# Substitutions in a minibinder against a Comamonas phage head morphogenesis domain

The target was a phage head morphogenesis domain-containing protein from Comamonas, and the sequence used may represent just one domain of it.

Target sequence: MFGLKKFFTKLVSTDEQASAEELPNQMPTVKVDKSRLTPAVKAQLKKDIASFAEIGKKNEAKVLATALEALNRGRDMAHLSSGLMTIDGMPKNCAHRITRLLVNRADVIMTVEHRLTLGMSEAKWIYAKAPCMHDPTNPSKADIKRDAAHSALDGKTFDIAKGMVVDGVATWPGFDEGCKCVSRTILPD

Its site spanned several helices, their neighboring loops and a strand near the C-terminus, mixing hydrophobic patches with many arginines. The binder was a 65-residue minibinder made of two helices joined by a loop.

Starting design: MSRRERKIRLLILATVGYDDFRNRRRQRFNANDDEADVDDWRRFRREDRRLRRLFRLYVRRILRL

This is the structural model for those sequences.
């Protein structure tokens, strides 16, 4: 079992005298933990930011800093979208789309890493009622293919670290653009 | 099982359950994401922060057991 079990063991041992309002900062979900902005999260943000023509190359570092701040604030999407419009001057709808992709992908990575840190290894893929499409009223061929593939995964168990291979590429619920799937952790015992 | 072991197991279960609940709540919001505006994002975030505060209180209660 990982360092989190040892962390909780120490917390339980020392808390008998502690005030409820003075919980240690080491609690995994009680306070926003900057360690959740891991190298994997930062690398994914850099890759995604570089992929948008709407984001000028000289502005990529500023956008990254704004995205990290938005995540550190606890999913402050308004802050990131405003930053995109201010820094690059892009239209509102473009800023919203880019904000959704950046934040949702980062959330998926943070969820994966957090579950692994808690000692979980498996999850169940849950296909949501909403299709995995950008626009269900006018879906692209790629949207139709992704939706069908993700629908077929509903109820299947997957390794949290590995994800599921779809069309030769590893992915997780919520990771692909337009994906609305989620997962449920499978508890050991 | 010792009292300490029960607390550790309960904390792990509570944390996993909280994270799963937040993930499913986020998914429900994302299903309407294309029509969401800044006010919807701010409301979601305020509610998420309130949920986190409630979870912190629950963890503190477990620690007192």
């Amino acid at each position: 079992m990982f360092g989190l079990k040892k962390f909780f063991t120490k917390l339980v041992s020392t808390d008998e005298q502690a005030s409820a309002e003075e919980l240690p900062n080491q609690m995994p979900t009680v306070k926003v933990d900057k360690s959740r902005l891991t190298p994997a999260v930062k690398a994914q943000l850099k890759k995604d930011i570089a992929s948008f023509a709407e984001i000028g190359k000289k502005n990529e570092a500023k956008v990254l800093a704004t995205a990290l701040e938005a995540l550190n604030r606890g999913r402050d999407m308004a802050h990131l979208s405003s930053g995109l419009m201010t820094i690059d001057g892009m239209p509102k709808n473009c800023a919203h789309r880019i904000t959704r992709l950046l934040v949702n992908r980062a959330d998926v990575i943070m969820t994966v890493e957090h579950r692994l840190t808690l000692g979980m290894s498996e999850a169940k893929w849950i296909y949501a009622k909403a299709p995995c499409m950008h626009d269900p009223t006018n879906p692209s061929k790629a949207d139709i293919k992704r939706d069908a593939a993700h629908s077929a995964l509903d109820g299947k168990t997957f390794d949290i670290a590995k994800g599921m291979v779809v069309d030769g590429v590893a992915t997780w619920p919520g990771f692909d653009e337009g994906c609305k799937c989620v997962s449920r952790t499978i508890l050991p015992d | 099982m010792s009292r300490r072991e029960r607390k550790i197991r309960l904390l792990i279960l509570a944390t996993v359950g909280y994270d799963d609940f937040r993930n499913r709540r986020r998914q429900r919001f994302n299903a309407n994401d294309d029509e969401a505006d800044v006010d919807d994002w701010r409301r979601f975030r305020r509610e998420d922060r309130r949920l986190r505060r409630l979870f912190r209180l629950y963890v503190r209660r477990i620690l007192r057991l």

Every structure and every effect on binding described here came from a prediction model, and none was measured. Each variant was built on the baseline, the best design up to that point, and compared with it. Substitutions always refer to the binder.

## Contacts along both helices

The first variant combined T15E in helix 1 with V38L in helix 2, and computed binding went down sharply. T15 had rested against target L118, while V38 had grazed target A78 and H96. The variant could not be placed reliably, so its contacts were unknown. A charge beside a leucine or extra bulk at position 38 could each have been costly, and the starting design remained the baseline.

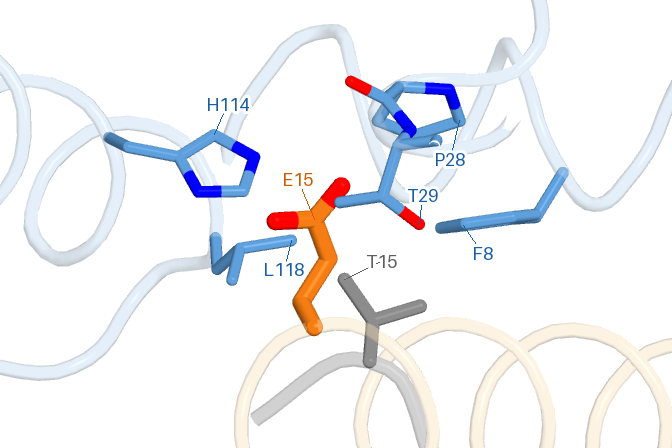
T15E is overlaid on the earlier pose near target F8, H114 and L118, with the old side chain in gray, the new one in orange and target residues in blue. Each close-up shows one of several predicted models, with close polar atoms joined by dashes; the discussion ignores those that don't recur across predictions.

W41F, in helix 2, was predicted to be very harmful and was discarded. The tryptophan had lain against target M77, A78, S81, H96 and T99, and with phenylalanine the model found no dependable arrangement. The smaller ring may have covered too little of this patch to hold the starting design in place.

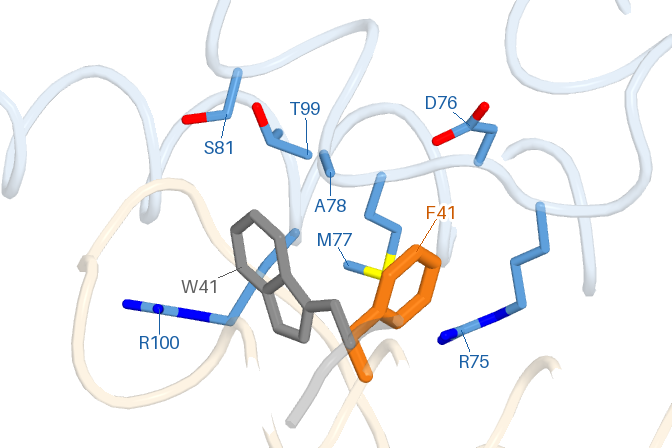
W41F is overlaid on the earlier pose among target M77, A78, S81 and T99.

With R26L in helix 1 and R56Q in helix 2, predicted binding was improved, and this variant became the baseline. R26 had formed a salt bridge with target D107 but also pressed against the positive target R75, whereas leucine only brushed both. Q56 gave up the arginine's contact with target V30.

As the binder shifted, its R22 took over the bridge to D107, and its R22 and R24 moved away from target R36 and R184, respectively. Binder D34 lost a salt bridge to target R100. Less repulsion between arginines was a plausible reason for the gain, though neither substitution was tested alone.

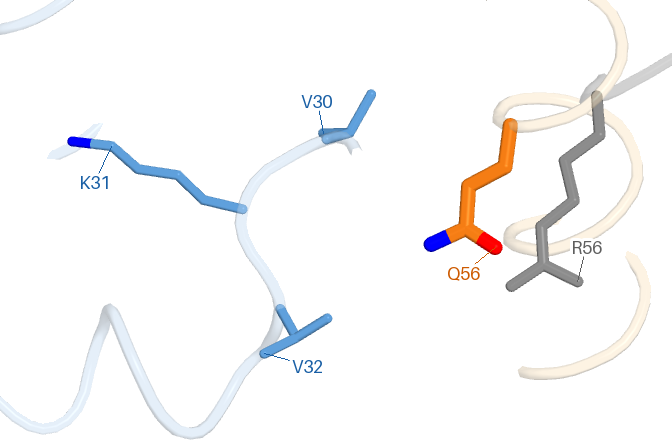
R56Q is shown beside target V30, K31 and V32.

F29L, in helix 1, was predicted to destabilize the complex and was dropped. Both side chains made only glancing contact with target R75, so the local change explained little. The binder did move, losing the hydrogen bond from its D19 to target H114 and the contact of its R45 with target R75.

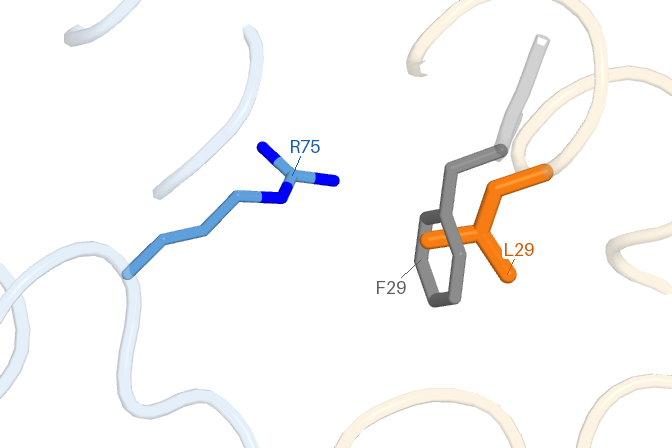
F29L is shown next to target R75.

## The side toward the target's N-terminal region

The helix 2 pair L54D and F55W left predicted binding unchanged and was not kept. Position 54 stayed at the fringe, grazing target F8 instead of M1 and L4. W55 retained the phenylalanine's contact with target F8 and also reached V32 and D33. That added surface may have been offset as binder R22 and R52 approached target R75 and R36, respectively.

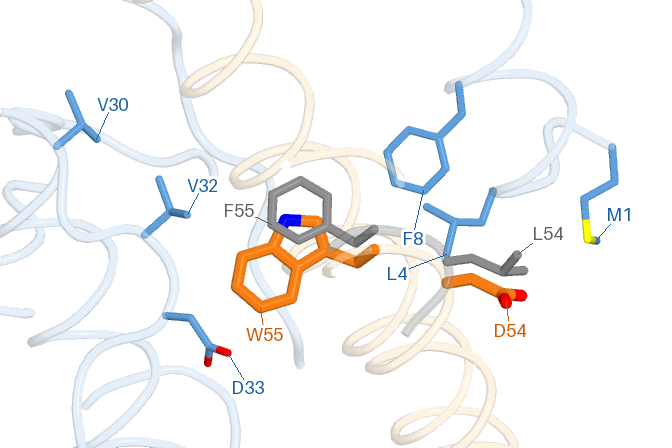
F55W and L54D are shown near target M1, L4, F8, V32 and D33.

Computed binding went down with R60V, late in helix 2, so the baseline stood. The arginine had no regular partner, and valine found one in target L23. In the shifted pose, however, binder L13, V16 and D19 lost their respective contacts with target L187, T185 and H114. A new peripheral contact apparently did not make up for loosening helix 1.

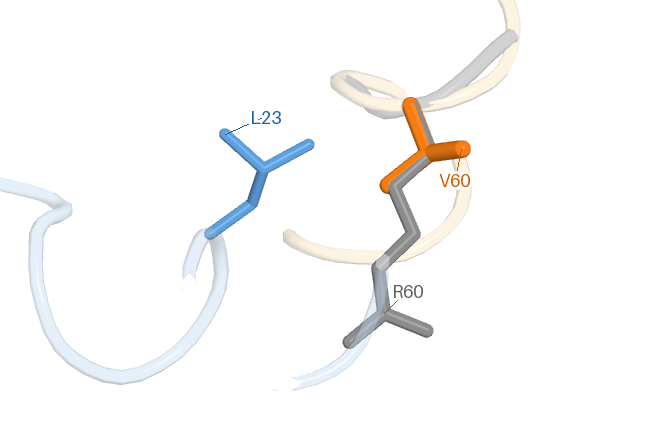
R60V is shown near target L23, with the old binder overlaid on the new pose.

F21E, in helix 1, was predicted to be harmless but was not adopted. Neither side chain touched the target consistently. Binder I8 gained contacts with target F8 and T9, while binder L13, T15 and V16 lost theirs with target L187, L118 and M120, perhaps a roughly even trade.

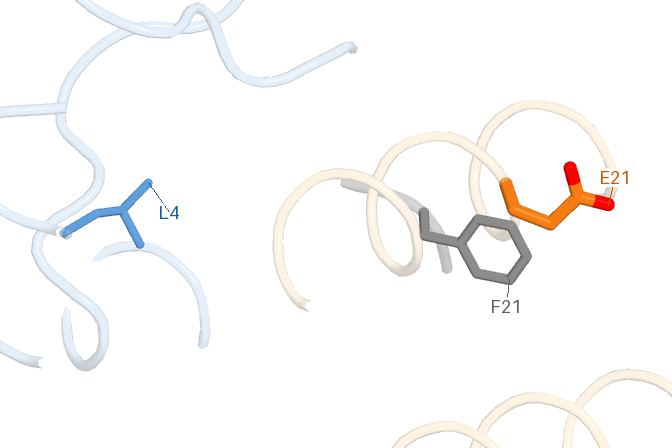
F21E is shown with target L4.

F21L, at the same position, reduced predicted binding and was set aside. Leucine also lacked a steady partner, so direct contacts did not explain why it fared worse than glutamate. The altered pose brought binder R22 near target R75, a possible source of repulsion.

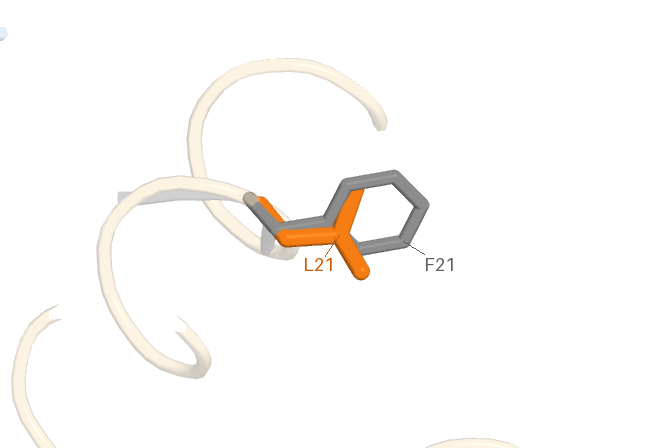
F21L is shown with the old binder overlaid on the new pose and no target residue near enough to draw.

## Facing the target strand and nearby loops

N23Q, in helix 1, was predicted to stabilize the complex and was carried forward. The asparagine had lain against target V182 and hydrogen-bonded to the backbone of target S183. Glutamine kept both interactions and added hydrogen bonds to the side chains of target R115 and S183, probably because its extra methylene gave the amide more reach. Binder Q27 also gained hydrogen bonds to the backbone of target C179 and C181, which may have contributed.

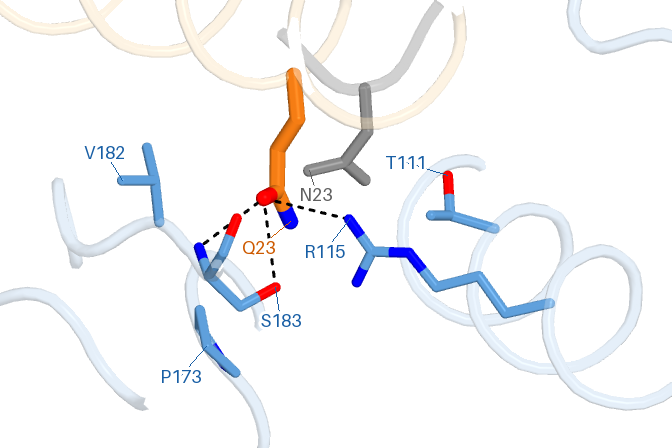
N23Q is shown among target R115, P173, V182 and S183.

N30H, farther along helix 1, greatly reduced predicted binding and was rejected. The asparagine had sat lightly against target R75, N104 and K180, whereas histidine leaned on K180. Binder L13, T15 and D19 lost their respective contacts with target L187, L118 and H114, suggesting that accommodating the ring displaced the helix.

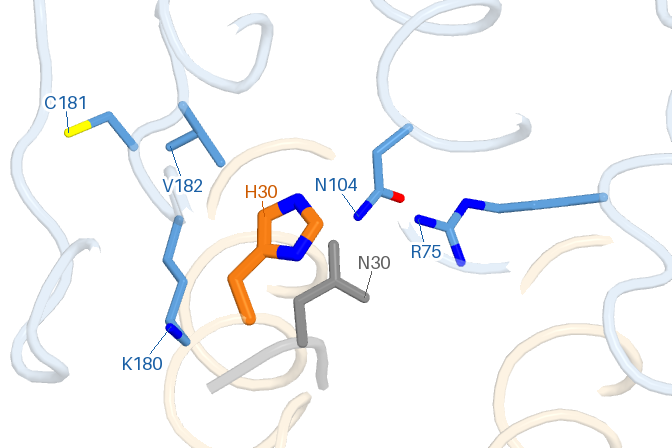
N30H is shown near target R75, N104 and K180.

Computed binding held steady with R24K in helix 1, and the baseline was retained. Lysine preserved the positive charge but made lighter contact with target V182 than arginine had. That particular contact seemed to matter little.

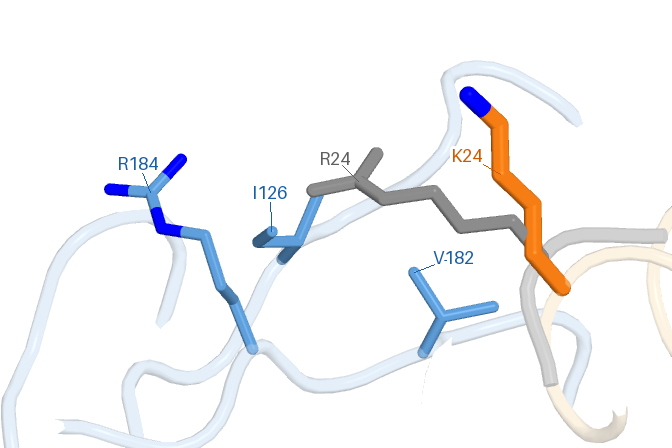
R24K is shown beside target I126, V182 and R184.

## The connecting loop and the C-terminus

In the loop, D33N left predicted binding about the same and was not taken up. The aspartate had formed a salt bridge and a backbone hydrogen bond with target R100, while asparagine made no lasting contact. Binder D34 picked up a backbone hydrogen bond to R100, which may have compensated.

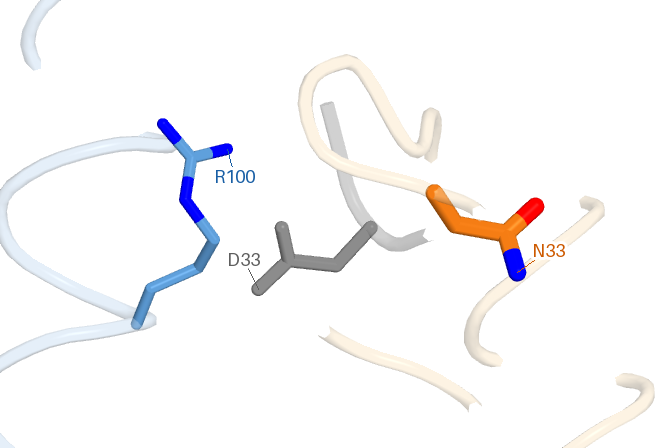
D33N is shown with target R100.

R64Q, at the end of helix 2, was likewise predicted to be harmless and was left out. The arginine had only skimmed target E16, and glutamine had no steady partner, so there was probably little to lose.

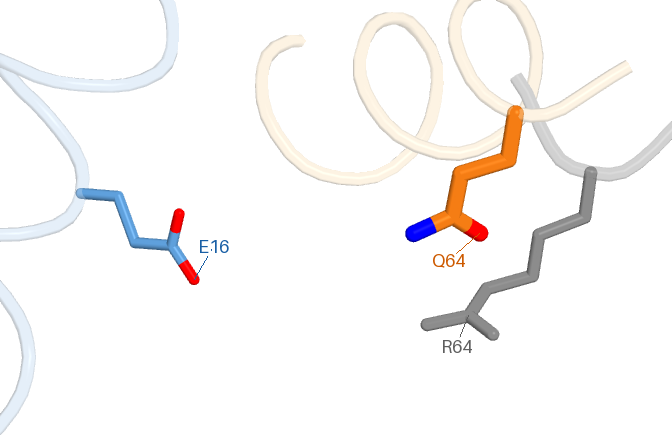
R64Q is shown with target E16.

## Around target H114, H96 and T29

D19L, in helix 1, was predicted to be helpful and gave a new baseline. The aspartate had hydrogen-bonded to target H114, and leucine instead settled against that residue. Burying a carboxylate means stripping away its water, a cost that a hydrogen bond does not always repay. A nonpolar side chain may therefore have suited this spot near target L118 better.

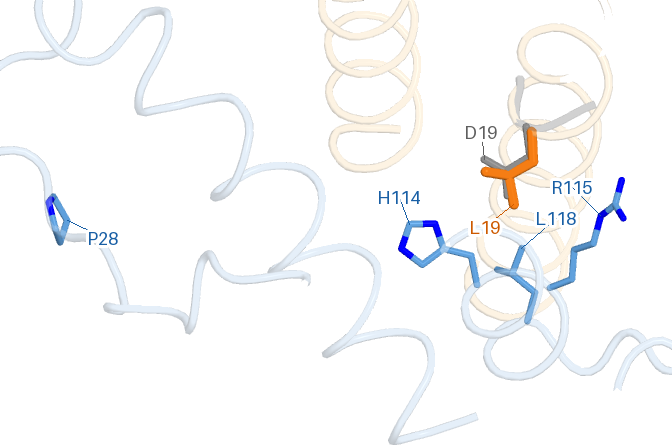
D19L is shown among target P28, H114, R115 and L118.

Pairing I8T in helix 1 with W41F left computed binding unchanged, and neither was kept. T8 grazed target M27 and V30, where isoleucine had no regular contact. F41 held on to target M77, A78, S81 and H96 but not T99. The same ring had been very harmful in the starting design's prediction. The improved baseline may have depended less on tryptophan, although an effect of I8T could not be excluded.

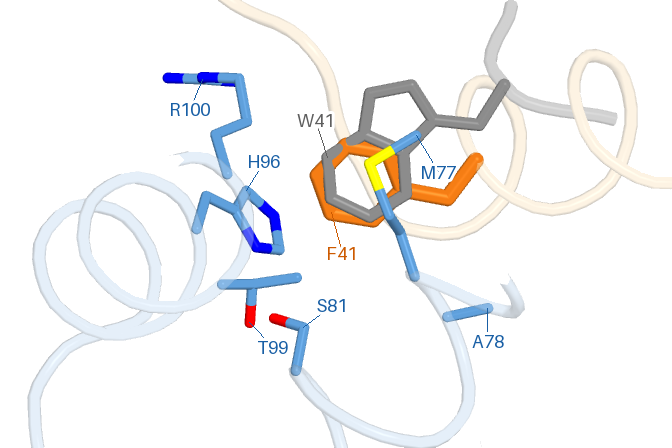
W41F is shown among target M77, A78, S81, H96 and T99.

D37S in the loop, together with R52K in helix 2, made no appreciable difference to predicted binding, and the baseline stayed. Position 37 had no consistent partner with either side chain. Unlike the arginine, K52 came near the positive target R36, apparently at little net cost.

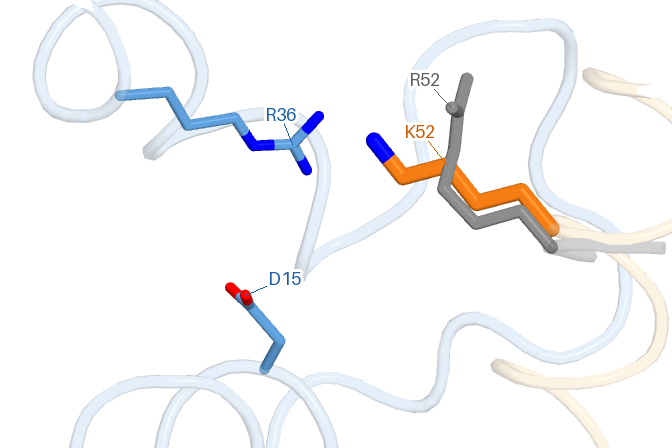
R52K is shown near target D15 and R36.

V59L, in helix 2, also left predicted binding unchanged and was not retained. Valine had no steady contact in this baseline, and leucine just reached target T29. Binder I12 and Y58 gained contacts with target L118 and F7, respectively, without a clear benefit.

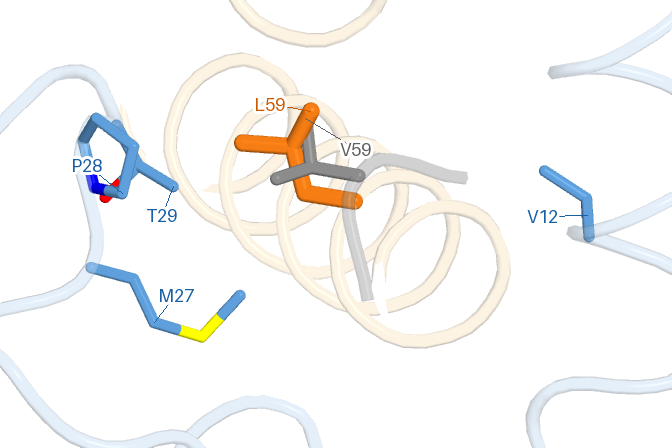
V59L is shown near target V12, M27, P28 and T29.

## What this target wants from a binder

The best design carried D19L, N23Q, R26L and R56Q. Its predicted binding was greatly improved over the start, and its interface was modelled with confidence.

Final design: MSRRERKIRLLILATVGYLDFRQRRLQRFNANDDEADVDDWRRFRREDRRLRRLFQLYVRRILRL

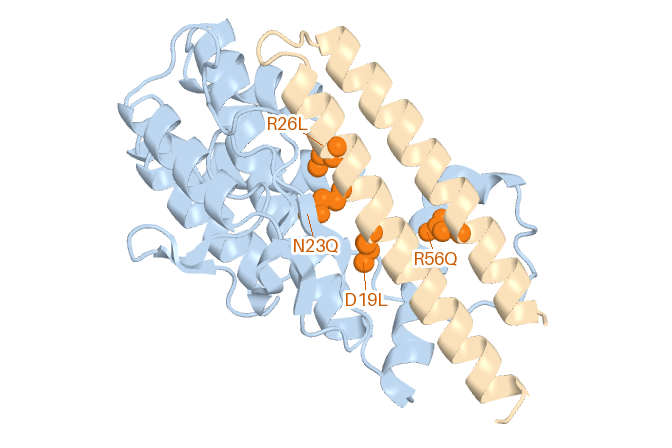
The final complex is shown with the target in pale blue, the binder in pale orange and the side chains that differ from the start as orange spheres.

The predictions favored a mostly nonpolar face early in helix 1. Binder L11 and I12 met target F8, while binder L13, T15 and V16 covered target L118, M120, T185 and L187. Leucine at position 19 extended this face over target H114.

Toward the target strand, the predictions favored polar side chains with enough reach. Glutamine at position 23 bonded to target S183, and binder Q27 to the backbone of target C179 and C181. Binder D20 and R22 supplied opposite charges for target R115 and D107, though these two positions were never varied.

On helix 2, position 41 placed an aromatic ring against the patch around target M77 and H96, with tryptophan the safer choice. Binder F44 and R45 engaged the target loop around R75.

The predictions argued against histidine at position 30, leucine at 21 or 29, valine at 60 and the T15E and V38L pair. More tentatively, they disfavored crowding positive charge near target R75 and gaining peripheral contacts at the expense of those along helix 1.